The target is a lambda recombination protein from a viral metagenome, or possibly one domain of it. Its site combines a cysteine- and glycine-containing loop, a short strand and several helical stretches. The binder is a nanobody, with both chains numbered sequentially and no antibody numbering scheme applied. All structures and binding outcomes here are computed predictions, and none comes from an experiment.

Target sequence: MKITKLDALFSRYVRLLADGRCGKCGKHVGYENLATAHFYGRIRHTVRWDIRNVVALCNPCHYWLDVNPLAKSSFMYEVLSKEEIRELNRIANLTTKDYPIDKEALVKKFREGIKRLWEE

Starting nanobody: QVQLVESGGGLVQSGDSLRLSCTASGRILGPTILGWYRQAPGKRRELVADIFGGGSPRYADSVKGRFTISRDNTKDTVYLQMNSLKPEDTAVYYCNAYRFAGYEDYWGKGTQVTVSS

Predicted starting complex, target first:
């Protein structure tokens, strides 16, 4: 399974869940104008496809958080509970040997989720 | 467990106003879309209005100009002011909260609004 295919599928799923809204400014910009932003960077494969680790953002909000690390950290605490942040931090500091990622299970999960959201 | 409790429904005449309110019984953490949906007998549940943070509200075309959604900026409470009510507004109105982190969905039990001609 190519990582780029799983990334694309995950991003599609997250953007559909967002129903066209930016998770920071609240503007309804539409599905095509959302990006999937990661709290812990994509290099951390243990949390790369974890829905708690992402938020759909419009392009201006996404860029602002990318260039303002303190603002991004502050936003994370606004969006996630302390428990969610603690658990994400724990998992993000594991290797994929210690926290294996079943990419095929993720593909199935996201495809089924996308199908359900399209039927709404 | 979060529970949403609607109030303010009732039987009114065409042209009257009603104000619905919805309060969460528990804390909903993080940014949340708060909204109202309605379902008339034999019809699908449809969006009436929603609001995210202090952002722009969204309204169904059938209620634009007549209904106003608002939220208390200090609480997880949302209101729907319904003016110039019509018989076609007759439905069960459901409060909805959609938590943006983790994308969790919460629904109230609904409150009946009946508009007689």
């Amino acid at each position: 399974m190519k990582i780029t295919k799983l990334d694309a599928l995950f991003s599609r799923y997250v953007r559909l869940l967002a129903d066209g809204r930016c998770g920071k400014c609240g503007k309804h910009v539409g599905y095509e104008n959302l990006a999937t932003a990661h709290f812990y960077g994509r290099i951390r494969h243990t949390v790369r496809w974890d829905i708690r680790n992402v938020v759909a953002l419009c392009n201006p909000c996404h860029y602002w958080l990318d260039v303002n690390p303190l603002a991004k950290s502050s936003f994370m605490y606004e969006v996630l509970s302390k428990e969610e942040i603690r658990e994400l931090n724990r998992i993000a500091n594991l290797t994929t040997k210690d926290y294996p990622i079943d990419k095929e299970a993720l593909v199935k999960k996201f495809r089924e989720g996308i199908k359900r959201l399209w039927e709404e | 467990q979060v529970q949403l409790v609607e109030s303010g429904g009732g039987l009114v005449q065409s042209g009257d106003s009603l104000r619905l309110s919805c309060t969460a019984s528990g804390r909903i953490l993080g940014p949340t879309i708060l909204g109202w949906y309605r379902q008339a007998p034999g019809k699908r549940r449809e969006l009436v209005a929603d609001i995210f943070g202090g952002g722009s509200p969204r309204y169904a075309d059938s209620v634009k100009g007549r209904f106003t959604i608002s939220r208390d900026n200090t609480k997880d409470t949302v209101y729907l002011q319904m003016n110039s009510l019509k018989p076609e507004d007759t439905a069960v109105y459901y409060c909805n909260a959609y938590r943006f982190a983790g994308y969790e969905d919460y629904w109230g039990k609904g409150t009946q609004v009946t508009v007689s001609s």

At the outset, the nanobody's CDR1 touches target V79, CDR2 forms salt bridges with target D19 and R21, and CDR3 lies against a hydrophobic patch around target L17. This is the first working design, and each variant is built on and compared with the working design of the moment. Changes always refer to the binder.

The first variant, Y103F in CDR3, is predicted to diminish binding. The tyrosine packs against target V14, L17, A18 and I51 and hydrogen bonds to the backbone of target A56. Phenylalanine keeps the ring but yields no reliable pose, suggesting that the hydroxyl helps anchor the loop.

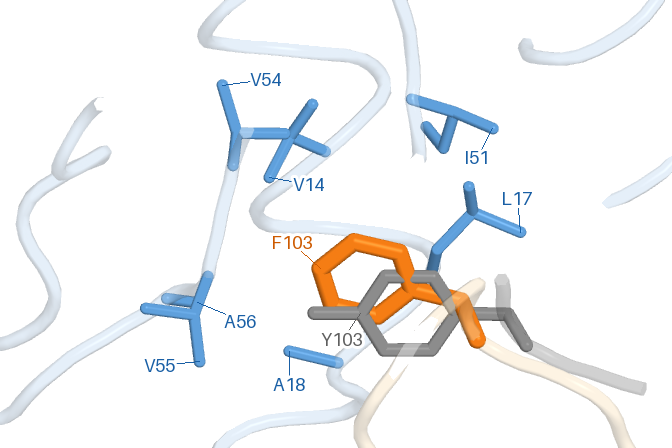
Y103F is shown near target V14, L17, A18 and A56, with the old side chain gray, the new one orange and target residues blue. Throughout, dashed lines are the polar contacts of just the one model drawn; some don't hold up in repeat predictions, and the text doesn't count them.

Pairing G30K in CDR1 with Y103F also has a negative predicted effect. The glycine only grazes target E78 and V79. A lysine might complement that glutamate, but the complex cannot be placed with confidence, and the missing tyrosine hydroxyl could suffice to explain the loss.

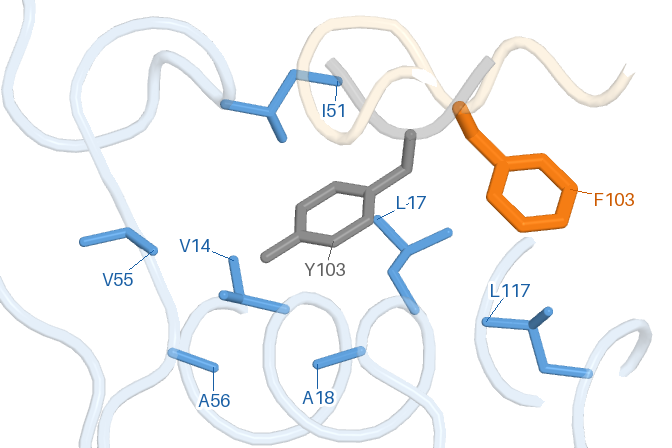
Y103F appears with target V14, L17, I51 and A56.

With G30S and the CDR2 change F52L, predicted binding is reduced. Binder F52 lies on target G23 and G26, where the absence of side chains lets a flat ring approach the backbone. Leucine may cover this surface less well, but the pose is uncertain and either change could be responsible.

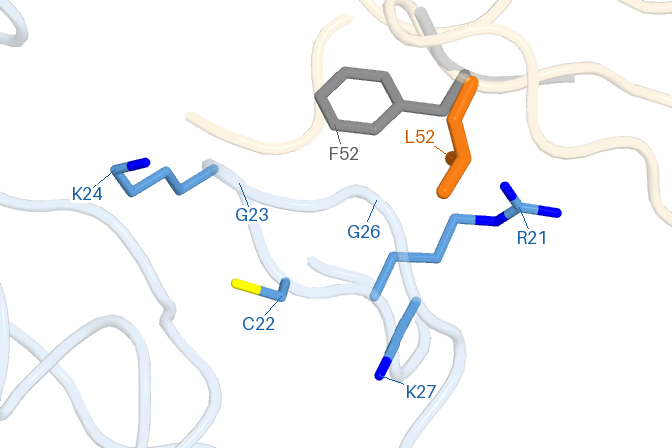
F52L is overlaid on the earlier pose beside target G23, K24 and G26.

Y103L is expected to reduce affinity. Leucine is hydrophobic, like the patch around target L17, but lacks both the ring and the hydroxyl that reaches target A56. No dependable pose emerges, so hydrophobicity alone seems insufficient.

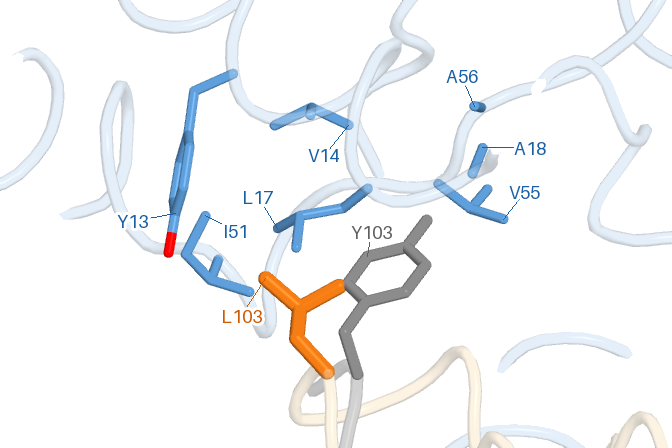
Y103L is drawn among target V14, L17, A18 and A56.

P31S, in CDR1, is predicted to boost binding. Serine touches target V79 as proline does, and the gains appear elsewhere. Binder L29 now packs against target L80, the G30 backbone hydrogen bonds to that of target E78, and binder R99 bonds to the target V79 backbone. A small residue free of proline's ring plausibly lets the loop settle. P31S enters the working design.

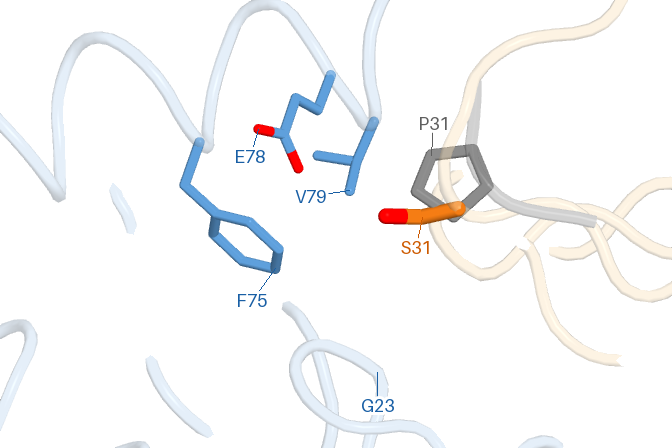
P31S is shown with target G23, F75, E78 and V79.

The CDR3 pair Y98L and A101Y is computed to be unfavorable. Binder Y98 packs on target L17 and hydrogen bonds to its backbone, whereas leucine makes no lasting contact. The larger residue at 101 trades target V79 and L80 for V55. Binder S31 gains a bond to the target E78 backbone, but R99 loses its bond to V79.

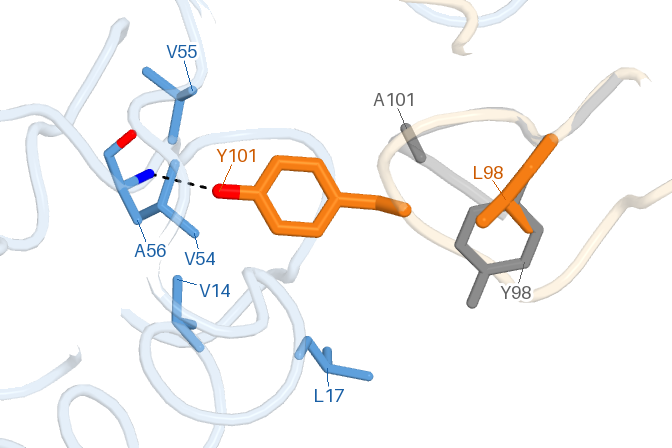
Y98L and A101Y appear near target L17 and V55, with the old binder overlaid on the new pose.

G30P leaves predicted binding essentially unchanged. Proline has no amide hydrogen, and packing against target E78 replaces the backbone hydrogen bond, while binder S31 loses touch with target V79. That bond therefore seems replaceable. The working design keeps glycine.

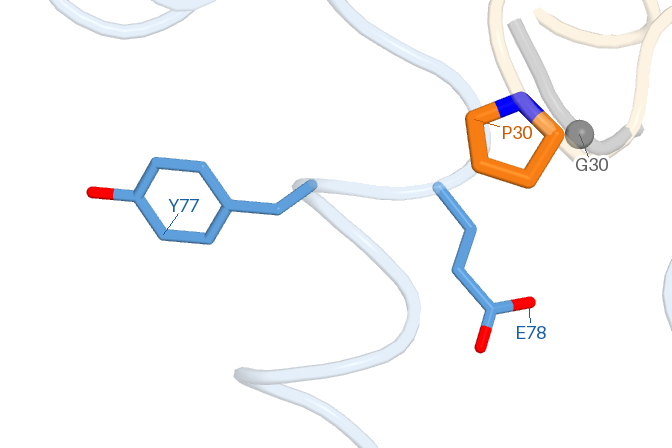
G30P is drawn beside target Y77 and E78.

For F52G with Y103F, the predicted effect is strongly negative. Glycine removes the ring covering target G23 through G26, and phenylalanine removes the hydroxyl that bonds to target A56. Weakening two separate anchors may be why no convincing pose is found.

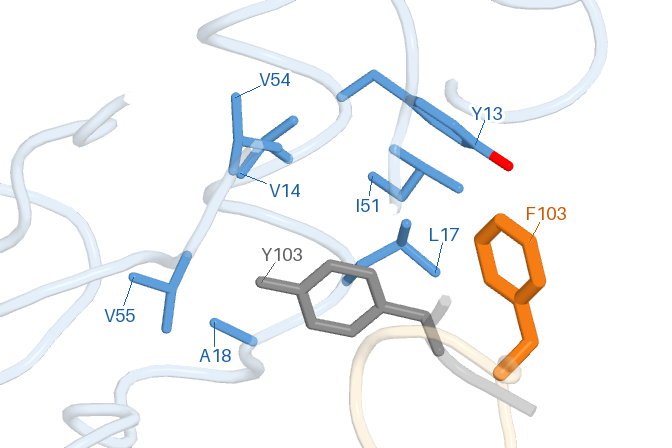
Y103F is seen against target V14, L17, A18 and I51.

S56E in CDR2 and R99P in CDR3 together are expected to reduce affinity sharply. The S56 backbone bonds to target R21, while binder R99 bonds to the target V79 backbone and forms a salt bridge with E84. Proline can do neither of arginine's jobs and constrains the loop, though the unresolved pose leaves each change's share unknown.

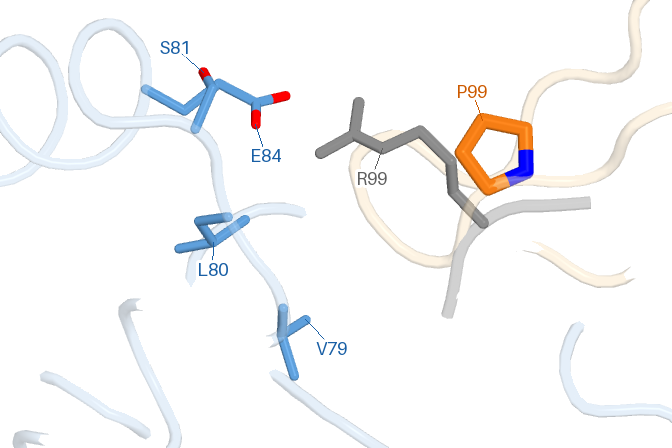
R99P is shown near target V79, L80 and E84.

S56I alone is computed to be about neutral. The backbone bond to target R21 gives way to packing on target G26, apparently an even exchange. Serine stays.

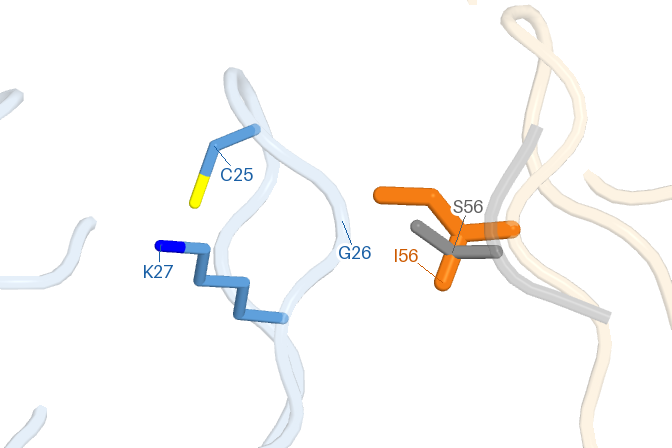
S56I appears next to target C25, G26 and K27.

Combining P57T in CDR2 with F100L in CDR3 is predicted to boost binding greatly. Threonine brushes target R21 and H28, where proline has no steady contact. Leucine keeps phenylalanine's contacts with target R21 and G23 but gives up A18 and C22. Elsewhere, binder L29 gains target V79 and S81, and S56 bonds to the target G26 backbone, while A101 leaves target L80. The loops may seat better, but neither change can be credited alone. Both are carried forward.

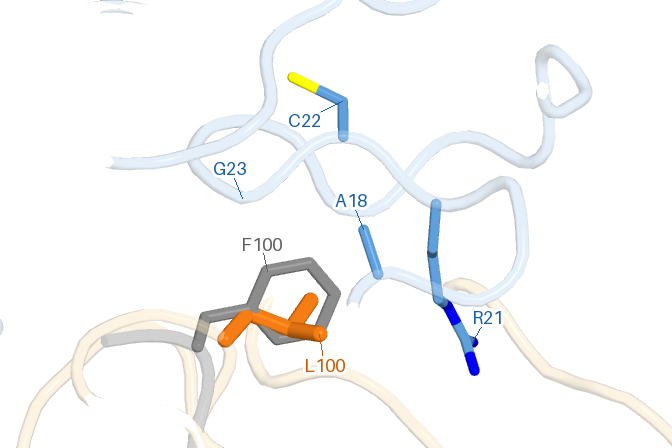
F100L is drawn with target A18, R21, C22 and G23.

With I33V in CDR1 and I51A in CDR2, predicted binding is improved. Both side chains shrink, yet position 33 still packs on target R21 and binder position 51 still only skims it. The contacts do not explain the gain. Both changes join the working design.

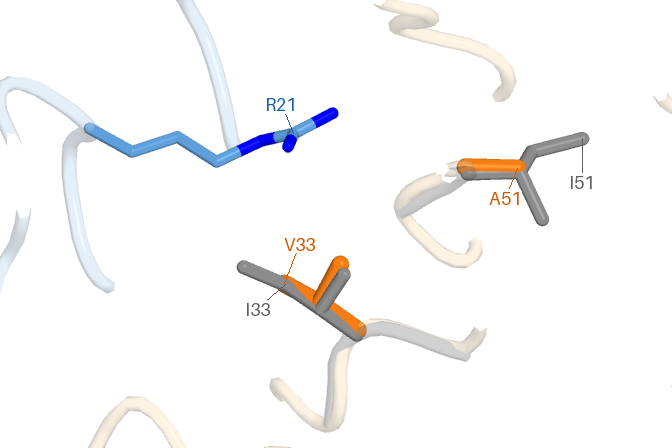
I33V and I51A are shown around target R21.

R58H in CDR2 with R99Y is computed to be highly unfavorable. Binder R58, despite lying near the like-charged target R21, pairs with target D19 and packs on H28, while R99 pairs with target E84. Neither mostly neutral histidine nor tyrosine offers arginine's charge, a likely reason the pose becomes uncertain.

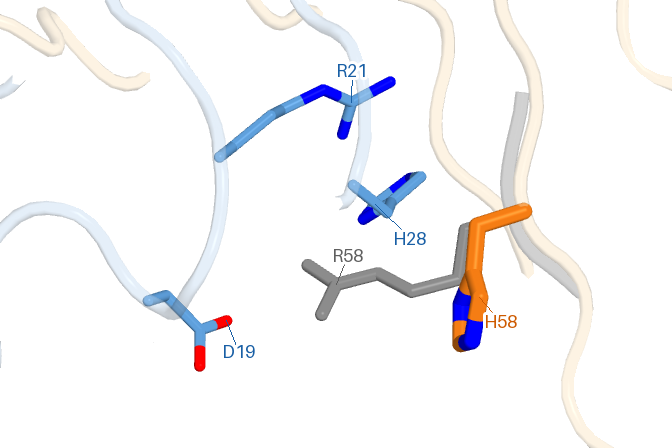
R58H is laid onto the earlier pose near target D19, R21 and H28.

G102Y, in CDR3, is predicted to diminish binding substantially. Glycine lightly touches target I51, L80 and E84. Tyrosine packs on target R52 and E84 and hydrogen bonds to the latter, but the nanobody adopts a different pose. The original arrangement probably has no room for the ring.

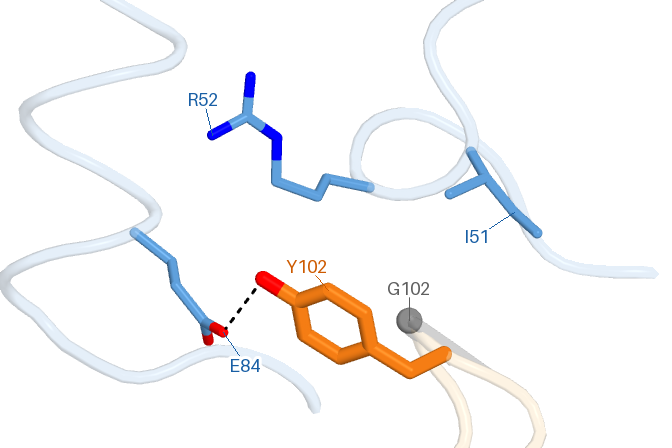
G102Y is seen with target I51, R52 and E84.

Y98F with A101Y brings a large drop in predicted binding. Phenylalanine loses the bond to the target L17 backbone. Tyrosine 101 leaves target V79 for F39, R52 and L80, bonding to the R52 backbone, and binder Y103 gains packing. However, binder L29 loses target V79 and S56 loses its backbone bond to R21, so new CDR3 contacts seem to come at the other loops' expense.

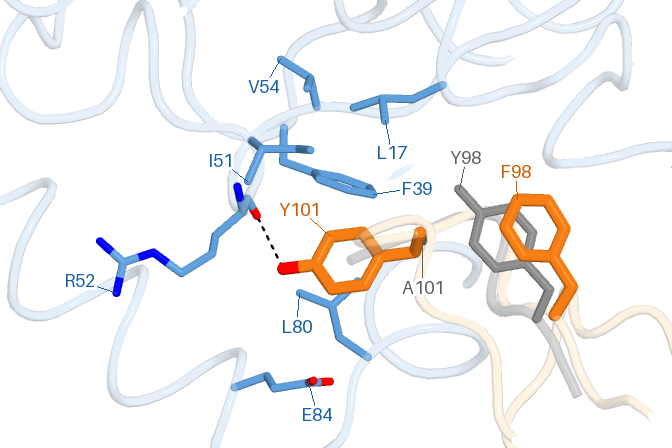
Y98F and A101Y appear among target L17, F39, R52 and L80.

The predicted effect of L100D is strongly negative. Leucine packs against target R21 and G23. Aspartate might seem a partner for that arginine, but no trustworthy pose results. Burying a charge where nonpolar side chains fit is probably too costly.

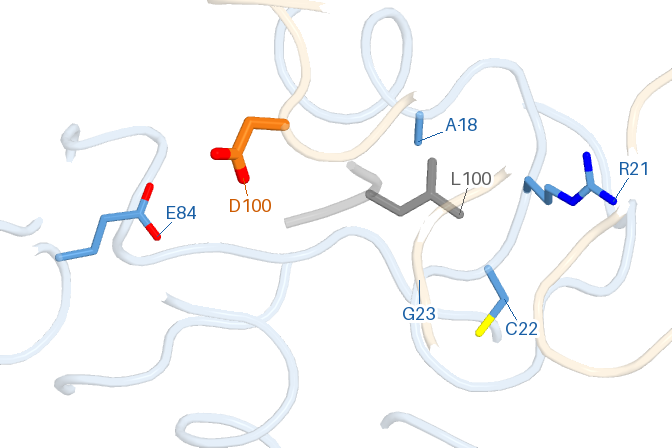
L100D is superimposed on the earlier pose beside target A18, R21 and G23.

Together, S56Q and Y103V are expected to reduce affinity greatly. Glutamine packs on target G26 and K27 in place of serine's hydrogen bonds to R21 and G26. Valine loses target V14, L17 and A56, making only glancing contact with I51, R52 and E84. Binder S31 also loses a bond to the target G23 backbone. The result fits the earlier losses at 103, though glutamine may contribute.

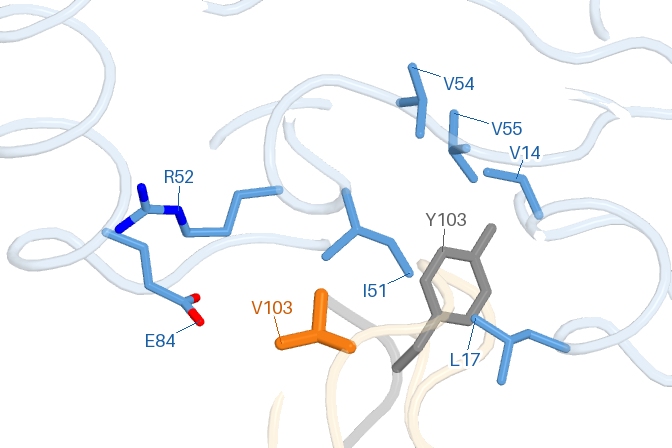
Y103V is drawn with target V14, L17, I51 and R52.

S31I is computed to be very unfavorable. Isoleucine still packs on target V79 but lacks the hydroxyl that bonds to the target G23 backbone. Binder L29 loses V79, and G30 its bond to target E78, suggesting that the branched side chain displaces CDR1.

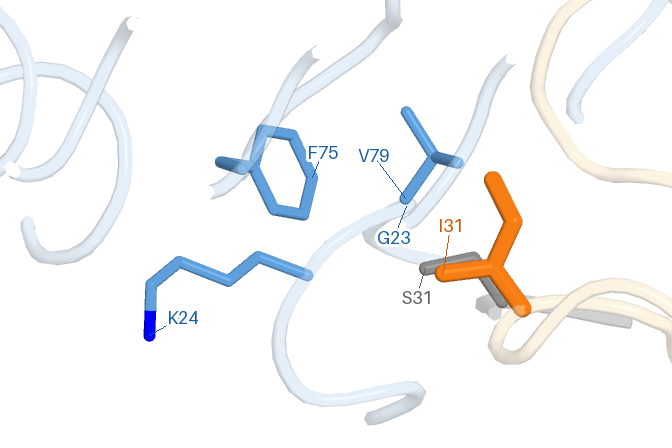
S31I is shown near target G23, F75 and V79.

With F52S and A101W, predicted binding is much reduced. Serine retains only target G26 from the ring's contacts with K24, C25 and G26. Tryptophan leaves target V79 for F39, R52, L80 and E84. Binder S56 and Y103 gain packing, but S56 loses hydrogen bonds to target R21 and G26. Bulk at 101 again accompanies a loss, although it is never tested alone.

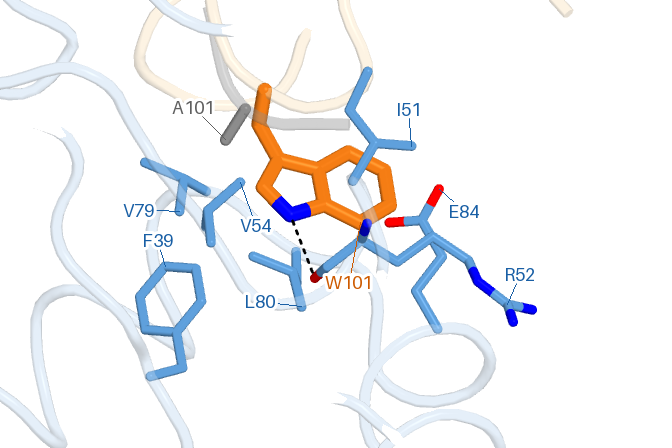
A101W appears among target F39, R52, L80 and E84.

The best design overall carries P31S, I33V, I51A, P57T and F100L. Its interface is modelled with confidence, and its predicted binding is far better than at the start.

Final nanobody: QVQLVESGGGLVQSGDSLRLSCTASGRILGSTVLGWYRQAPGKRRELVADAFGGGSTRYADSVKGRFTISRDNTKDTVYLQMNSLKPEDTAVYYCNAYRLAGYEDYWGKGTQVTVSS

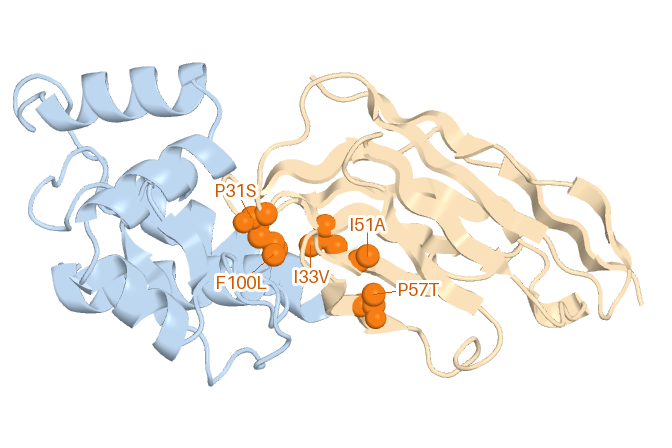
The final complex is shown with the target pale blue, the binder pale orange and the changed side chains as orange spheres.

For this target, the predictions favor a tyrosine at binder 103 that covers target V14 and L17 and bonds to the A56 backbone. They also favor a small polar residue at 31, with L29 and G30 lying along target E78 to S81, and a nonpolar residue at 100 against target R21 and G23. The preferred design keeps binder D50 paired with target R21, R58 with D19 and R99 with E84, along with F52 over the target's loop and Y98 bonded to the L17 backbone. Support for R58, R99, F52 and Y98 comes from paired changes, and D50 is untested.

Binder positions 30 and 56 tolerate some substitution. The predictions argue against losing the hydroxyl at 103, a negative charge at 100, a bulky hydrophobe at 31, and large rings at 102 and probably 101, where added contacts do not make up for disturbing the rest of the interface.